# Design review: a minibinder against corrinoid adenosyltransferase

The target was corrinoid adenosyltransferase from Bacteroidota.

Target sequence: MKIYTKKGDKGKTELLGGTKVNKNNIRLECYGTIDELNAFIGNLSDQKIESKHKKTLIKIQNQLFNLGSNISCDNEKTRKILPLISEKDILFLENEIDKIESMLPTLKNFILPSGDKTASKCHIARTVCRRAERNLVNLLHNDQHNTIYISYLNRLSDYLFVLSRDILKFNNAKETFWQKNI

Starting binder: GDAEEAFVMEVIEAGLKLLSSGVETDQNDYARRNIARVALKLLRKYLDEGKVKKAKKFIKKVEKKIKEYGLGDDEFLKELMKEMKEILKEYEKQ

Backbone model:
Amino acid sequence: MKIYTKKGDKGKTELLGGTKVNKNNIRLECYGTIDELNAFIGNLSDQKIESKHKKTLIKIQNQLFNLGSNISCDNEKTRKILPLISEKDILFLENEIDKIESMLPTLKNFILPSGDKTASKCHIARTVCRRAERNLVNLLHNDQHNTIYISYLNRLSDYLFVLSRDILKFNNAKETFWQKNI
Amino acid sequence: GDAEEAFVMEVIEAGLKLLSSGVETDQNDYARRNIARVALKLLRKYLDEGKVKKAKKFIKKVEKKIKEYGLGDDEFLKELMKEMKEILKEYEKQ
Repeated sequence: MKIYTKKGDKGKTELLGGTKVNKNNIRLECYGTIDELNAFIGNLSDQKIESKHKKTLIKIQNQLFNLGSNISCDNEKTRKILPLISEKDILFLENEIDKIESMLPTLKNFILPSGDKTASKCHIARTVCRRAERNLVNLLHNDQHNTIYISYLNRLSDYLFVLSRDILKFNNAKETFWQKNI
Repeated sequence: GDAEEAFVMEVIEAGLKLLSSGVETDQNDYARRNIARVALKLLRKYLDEGKVKKAKKFIKKVEKKIKEYGLGDDEFLKELMKEMKEILKEYEKQ
């Protein structure tokens, strides 16, 4: 029969009970947004894109799974055992940004997040990544235990920004510049 | 000079131009982080190669450009300049 009453009822009661309920809601929102981000990155990786980028996106999806597992765990002892994102993962993203930026013209004007179907999907993932970062900042506001996940999501959003521009270039699409006086 | 520094300064100036526009967007935040990434990477490269004089001149060049674009009061860029100077100071302590 259904077993939902134990977990669901307890979570519902805690929502009515105060500040502990609020932190659990924030944790669930963080996990759900990271899961959503991972799904949009999967959607992007399933498009016709260069194989080197697809490989990078799959690596990122594995890292986001690890991040989501860590965030969903409210036991500090279990959290320490789970796979960790490290400084080298942030450096990897920075190196990928450098490689792509070296092949792109330097932007001197603001762009709109459009111009190609695949690039637009990349921008959707970017904006969800920004929301995931904000949620994680909220969860870890007075908790300095591990800010590396915030830095990772921040750098991931930068990678997705520059990747969207590389996708435009690869597809022979033009940047859509913001027009102040339209 | 150094072709790598010329490229880094091009990236920095393009970002400063976006920041000086008066519009605040996610792209401004990217520009700030991109400036910091390229500036800190080159600074650390100069110091790893023992090029202390070049590192000092580069820090001053970045700071001068920030002021030239009217961004001397930008909190992120002030923190960047502080970090660059701290990295140099830490190197000179060795």

All structures and binding effects described here were computed, and none has been tested experimentally.

## Round 1: E10K + R37W

With E10K + R37W, predicted affinity fell sharply, and the starting design remained the incumbent. Binder Arg37, on helix 2, had rested against target Ile97 and formed a salt bridge with target Asp98. Binder Glu10, on helix 1, had only grazed target Thr106. The variant could not be placed reliably on the target. Losing the salt bridge was a plausible cause, though the replacements were not separated.

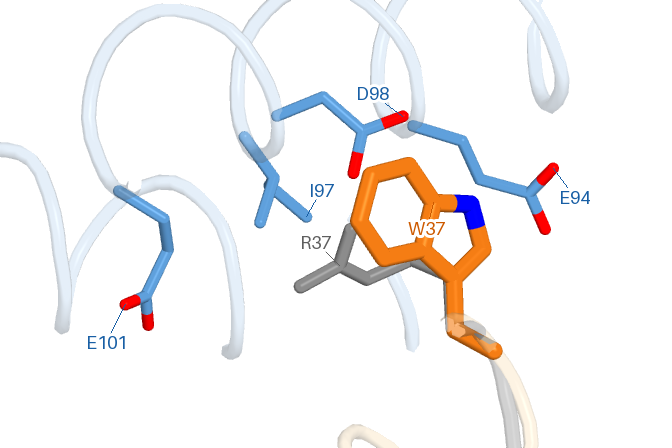
R37W laid onto the earlier pose near target Ile97 and Asp98, with the old side chain gray, the new one orange and target residues blue. Here and below, any dashes link polar atoms that lie close in one sampled model; the text counts only contacts that most of the models share.

## Round 2: G15Y

The binder with G15Y was predicted to underperform the incumbent and was dropped. Gly15, on binder helix 1, had made no persistent contact. The tyrosine reached target Thr106, and binder Asp26 settled against target Arg130. These added contacts did not explain the decline.

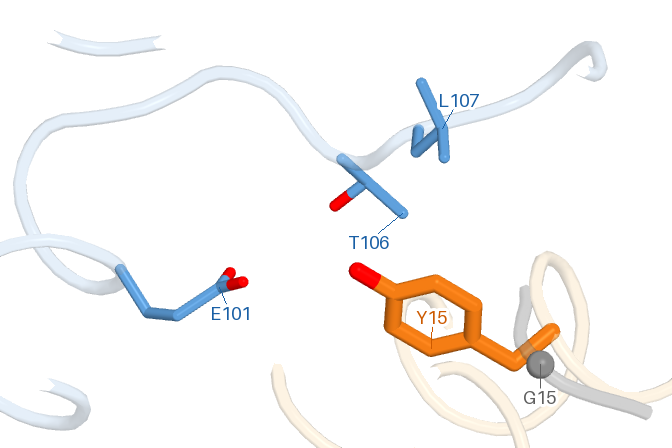
G15Y with target Glu101, Thr106 and Leu107.

## Round 3: A14T + R37Q

A14T + R37Q was flagged as probably far looser than the incumbent and was discarded. Ala14, on binder helix 1, had brushed target Thr106, Leu107 and Lys108, and the variant had no dependable binding geometry. Glutamine can form hydrogen bonds but lacks the charge that paired binder Arg37 with target Asp98. That loss may have mattered, as may the addition of a β-branched threonine within a helix.

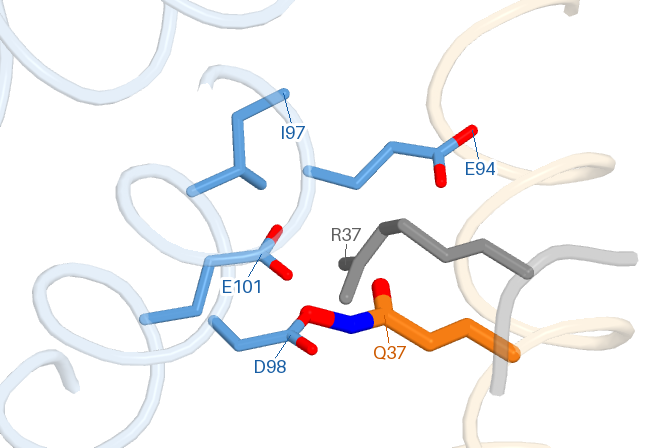
R37Q with target Glu94, Ile97, Asp98 and Glu101.

## Round 4: R37E

The R37E variant's computed affinity dropped steeply, so the incumbent stayed. No convincing complex emerged, and this time a single replacement was responsible. It put a negative charge where binder Arg37 had paired with the acidic target Asp98. Tryptophan, glutamine and glutamate all removed the positive charge, which suggested that the interface depended on it.

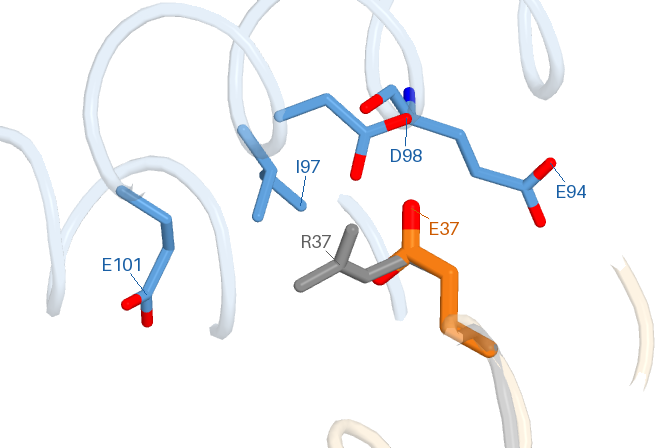
R37E laid onto the earlier pose near target Glu94, Ile97, Asp98 and Glu101.

## Round 5: Q27W

After Q27W, the binder was expected to hold the target far more loosely than the incumbent did, and the replacement was rejected. Gln27, on binder helix 2, had lain against target Phe110 and Phe161 while hydrogen bonding to the backbone of target Ile111. The variant's placement was uncertain. Aromatic neighbours might seem to invite tryptophan, but its ring was probably too bulky and unable to reproduce the amide's hydrogen bond.

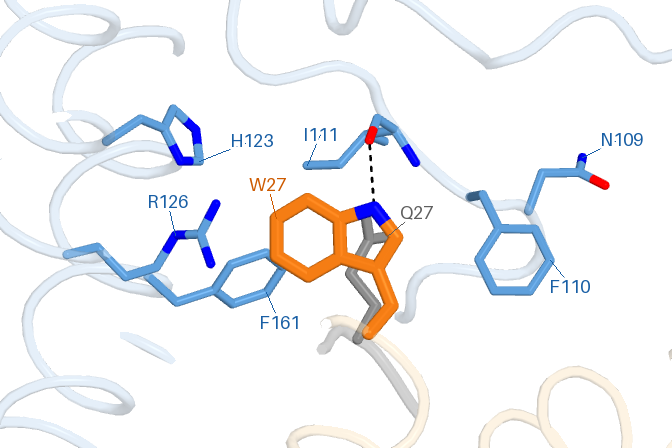
Q27W with target Phe110, Ile111 and Phe161 among the surrounding residues.

## Round 6: I12V + A31L

For I12V + A31L, the call was better predicted binding, and the variant became the incumbent. Position 12, on binder helix 1, had no lasting target contact before or after. On helix 2, Leu31 just reached target Phe110, which Ala31 had not engaged. Binder Thr25 gained packing against that ring as binder Asn28 lost it, and binder Asp26 leaned onto target Arg130.

The larger hydrophobic side chain may have adjusted the fit around Phe110, or the valine may have altered the binder's internal packing. Neither could be credited alone.

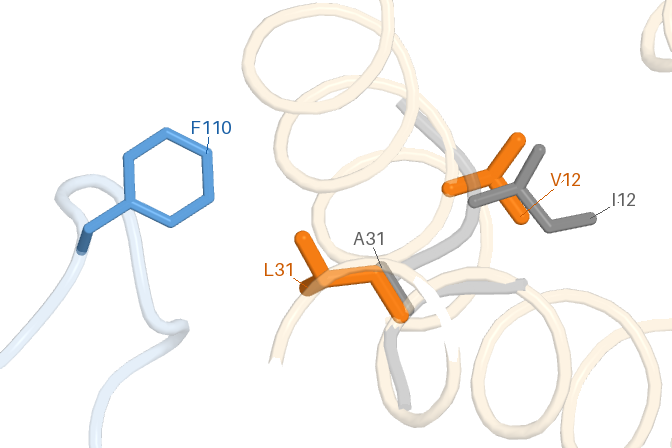
I12V + A31L with target Phe110.

## Round 7: N34R

With N34R, predicted affinity rose, and the replacement joined I12V + A31L in a new incumbent. Asn34, on binder helix 2, had hydrogen bonded to target Glu101. Arginine lay against the same residue and formed a salt bridge, although binder Lys41 lost its packing against target Asp98. A long, positive side chain apparently suited this acidic stretch, much as it did at binder position 37.

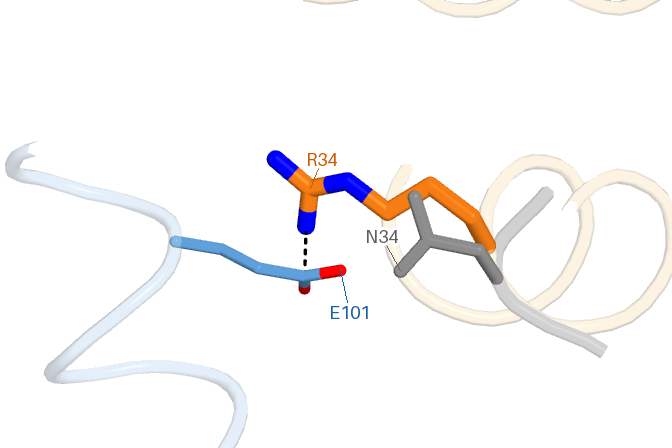
N34R with target Glu101.

## Round 8: N28Q + R44E

The binder with N28Q + R44E roughly matched the incumbent in predicted binding and was not kept. On binder helix 2, the longer Gln28 made fuller contact with target Phe110, which Asn28 had only skimmed. Position 44, farther along that helix, stayed clear of the target, probably explaining why its charge could be reversed.

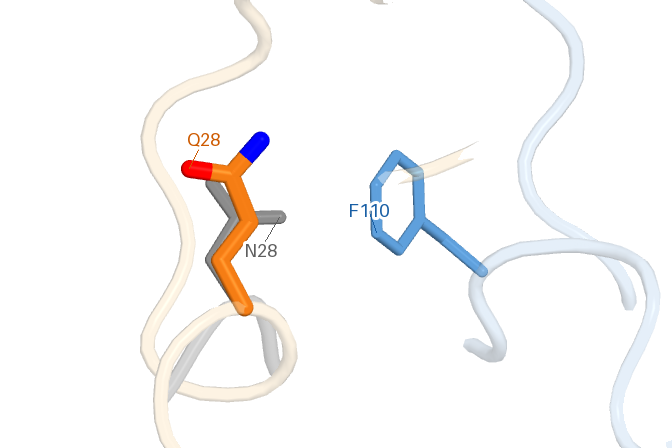
N28Q with target Phe110.

## Round 9: G15Y + T25S

G15Y + T25S was flagged as probably indistinguishable from the incumbent, which stayed. Binder Tyr15 hydrogen bonded to target Glu101 and touched target Leu107, contacts the glycine had lacked. In the binder's loop, Ser25 met target Phe110 as Thr25 had. Binder Arg34 gained contact with target Ile97, while binder Tyr30 lost target Val162, so gains and losses may have cancelled.

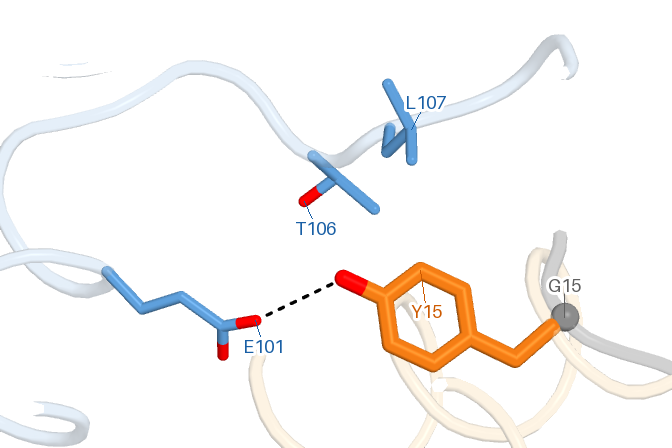
G15Y with target Glu101, Thr106 and Leu107.

## Round 10: N28Q

The N28Q variant's modelled affinity was essentially maintained, leaving the incumbent in place. Glutamine again turned a glancing contact with target Phe110 into a closer one. With R44E absent, the result argued against a benefit having been masked in round 8.

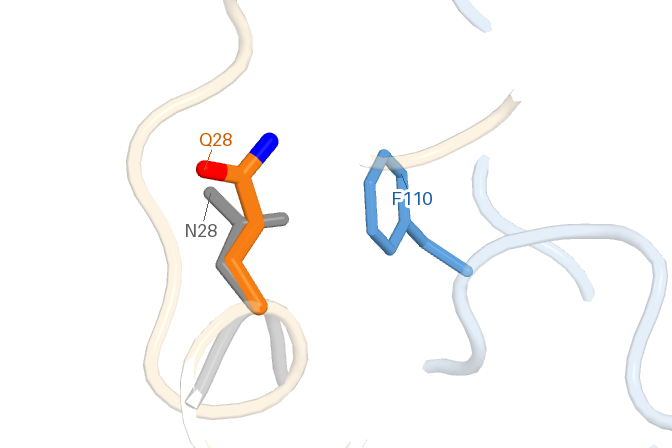
N28Q beside target Phe110.

## Round 11: L18F + D26E

After L18F + D26E, the binder was predicted to grip far more loosely than the incumbent, and both replacements were discarded. Phe18, on binder helix 1, kept the leucine's contacts with target Lys108, Asn109 and Phe110 and added Leu107. Glu26, on binder helix 2, kept the aspartate's salt bridges to target Arg126 and Arg130.

Elsewhere, binder Asn28 gained packing against target Phe110, but binder Glu10 lost a salt bridge to target Lys108 and binder Tyr30 lost target Val162. The larger side chains may have displaced the binder despite preserving local chemistry. Their separate effects remained unknown.

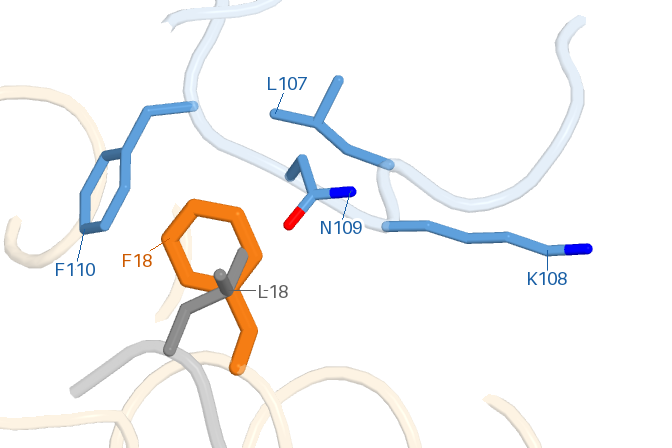
L18F with target Leu107, Lys108, Asn109 and Phe110.

## Round 12: G15Y

For G15Y, the call was no real difference in predicted binding, and the glycine stayed. As in round 9, the tyrosine reached target Glu101 and Leu107, binder Arg34 gained target Ile97, and binder Tyr30 lost target Val162. Those shifts therefore did not require T25S. The same replacement had been unfavourable in the starting design, where it met target Thr106, so its effect seemed to depend on the surrounding sequence.

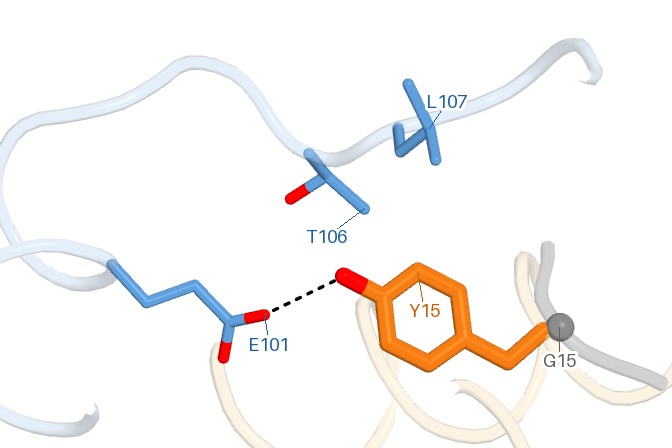
G15Y beside target Glu101, Thr106 and Leu107.

## Round 13: A14E + R34F

With A14E + R34F, predicted affinity decreased, and the incumbent was retained. Binder Glu14 pressed against target Thr106 and Lys108, which the alanine had scarcely reached. Binder Phe34 still touched target Glu101 but could not form the arginine's salt bridge, and binder Arg37 switched its bridge from target Asp98 to Asp158. A cost from losing the charge at position 34 would agree with round 7, although A14E could also have contributed.

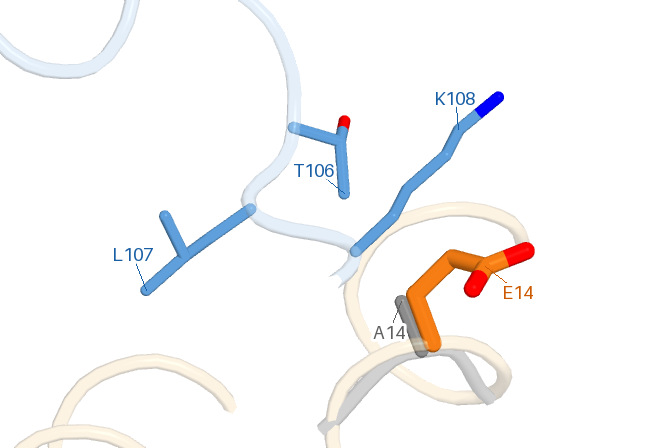
A14E with target Thr106, Leu107 and Lys108.

## Round 14: T25S + K54Q

The binder with T25S + K54Q was computed to be about level with the incumbent and was not carried forward. Serine preserved the binder loop's contact with target Phe110. Position 54, on binder helix 3, had no sustained contact as either lysine or glutamine, consistent with the neutral result.

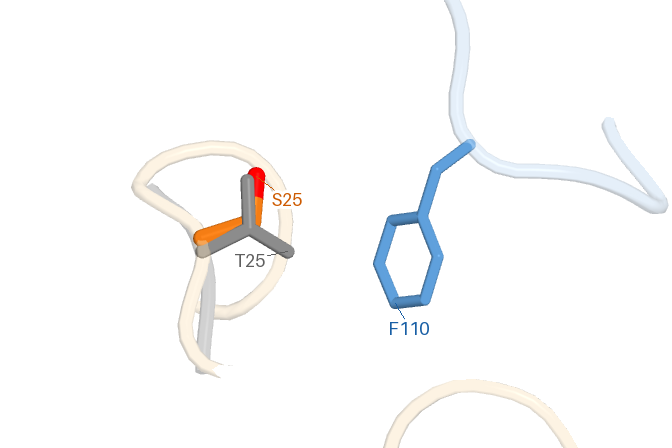
T25S with target Phe110.

## Round 15: L18P

L18P was flagged as probably looser than the incumbent and was rejected. Like the leucine, binder Pro18 touched target Lys108, Asn109 and Phe110. Binder Gln27 and Asn28 even gained packing against target Ile111 and Phe110, respectively, so the contacts did not account for the decline. Proline lacks a backbone amide hydrogen and may have strained helix 1.

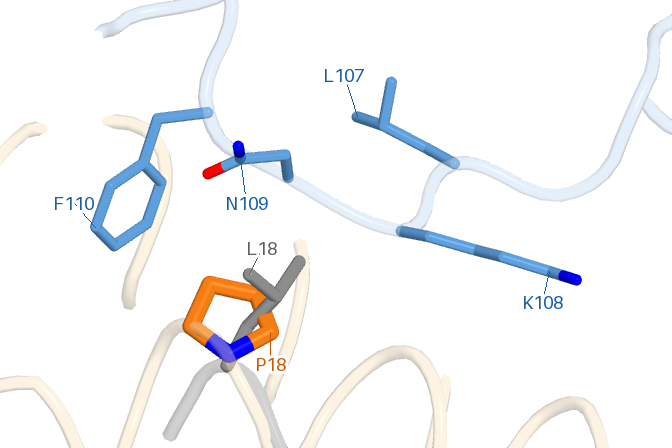
L18P with target Leu107, Lys108, Asn109 and Phe110.

## Round 16: T25S

The T25S variant's predicted affinity was about unchanged, and the threonine stayed. Both side chains rested against target Phe110. Together with rounds 9 and 14, this suggested that the methyl group of binder Thr25 added little.

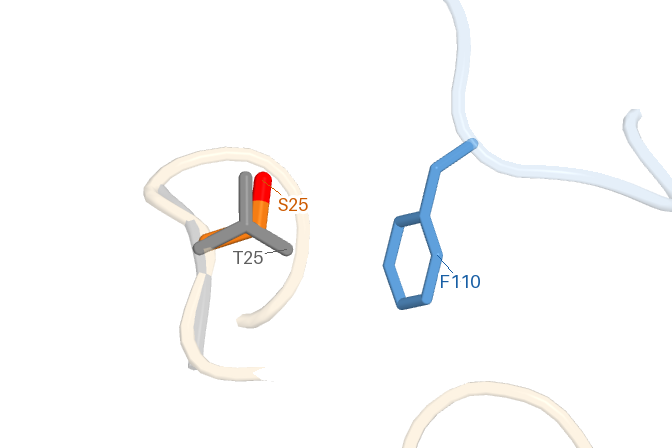
T25S beside target Phe110.

## Round 17: M81I

After M81I, the binder was expected to hold on about as tightly as the incumbent, which was retained. Neither residue at this position on binder helix 4 engaged the target, and the fold presumably accommodated the hydrophobic exchange.

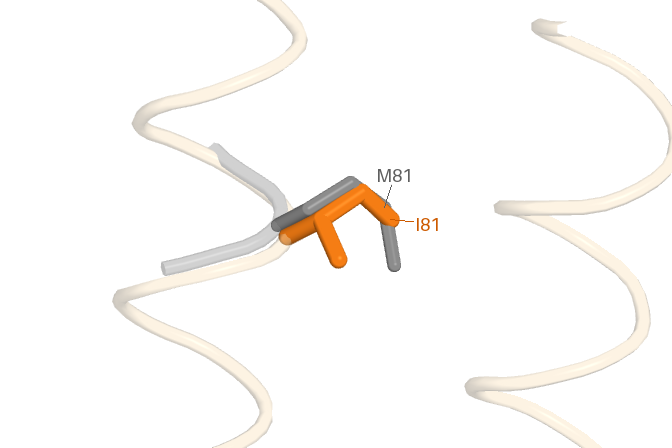
M81I, with no target residue close enough to be drawn.

## The resulting design: I12V + A31L + N34R

The best design carried I12V + A31L + N34R. It was predicted to bind far better than the starting design, and its interface was modelled with confidence.

Final binder: GDAEEAFVMEVVEAGLKLLSSGVETDQNDYLRRRIARVALKLLRKYLDEGKVKKAKKFIKKVEKKIKEYGLGDDEFLKELMKEMKEILKEYEKQ

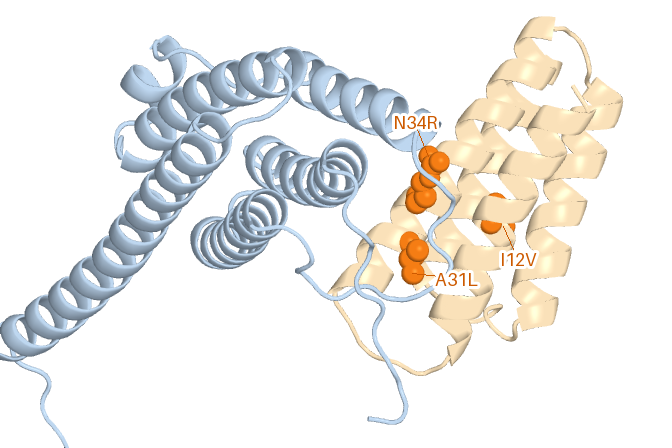
The final complex, with the target pale blue, the binder pale orange and the side chains that differ from the start as orange spheres.

## What this target wants from a binder

The predictions favoured matching charges along binder helix 2. Arg33 paired with target Asp158, Arg34 with target Glu101, Arg37 with target Asp98 and Glu101, and Lys41 with target Asp98. The evidence for long, positive side chains was strongest at positions 34 and 37. Acidic binder residues served the basic patches, with Asp26 facing target Arg126 and Arg130, and Glu10, on helix 1, facing target Lys108.

Around target Phe110, the favoured design used modestly sized binder side chains: hydrophobic Leu18 and Val23, threonine at position 25 (serine did about as well), and Gln27, which also bonded to the target backbone. Binder Tyr30 hydrogen bonded to target Glu101 and lay against target Asp158, Phe161 and Val162. Binder positions 23, 30, 33 and 41 were never varied, so their roles rested on modelled contacts alone.

The predictions argued against removing the positive charge at binder position 37, tryptophan at 27 and proline at 18, as well as the combinations L18F + D26E and A14E + R34F. Extra contact from binder Tyr15 or Gln28 brought no predicted gain.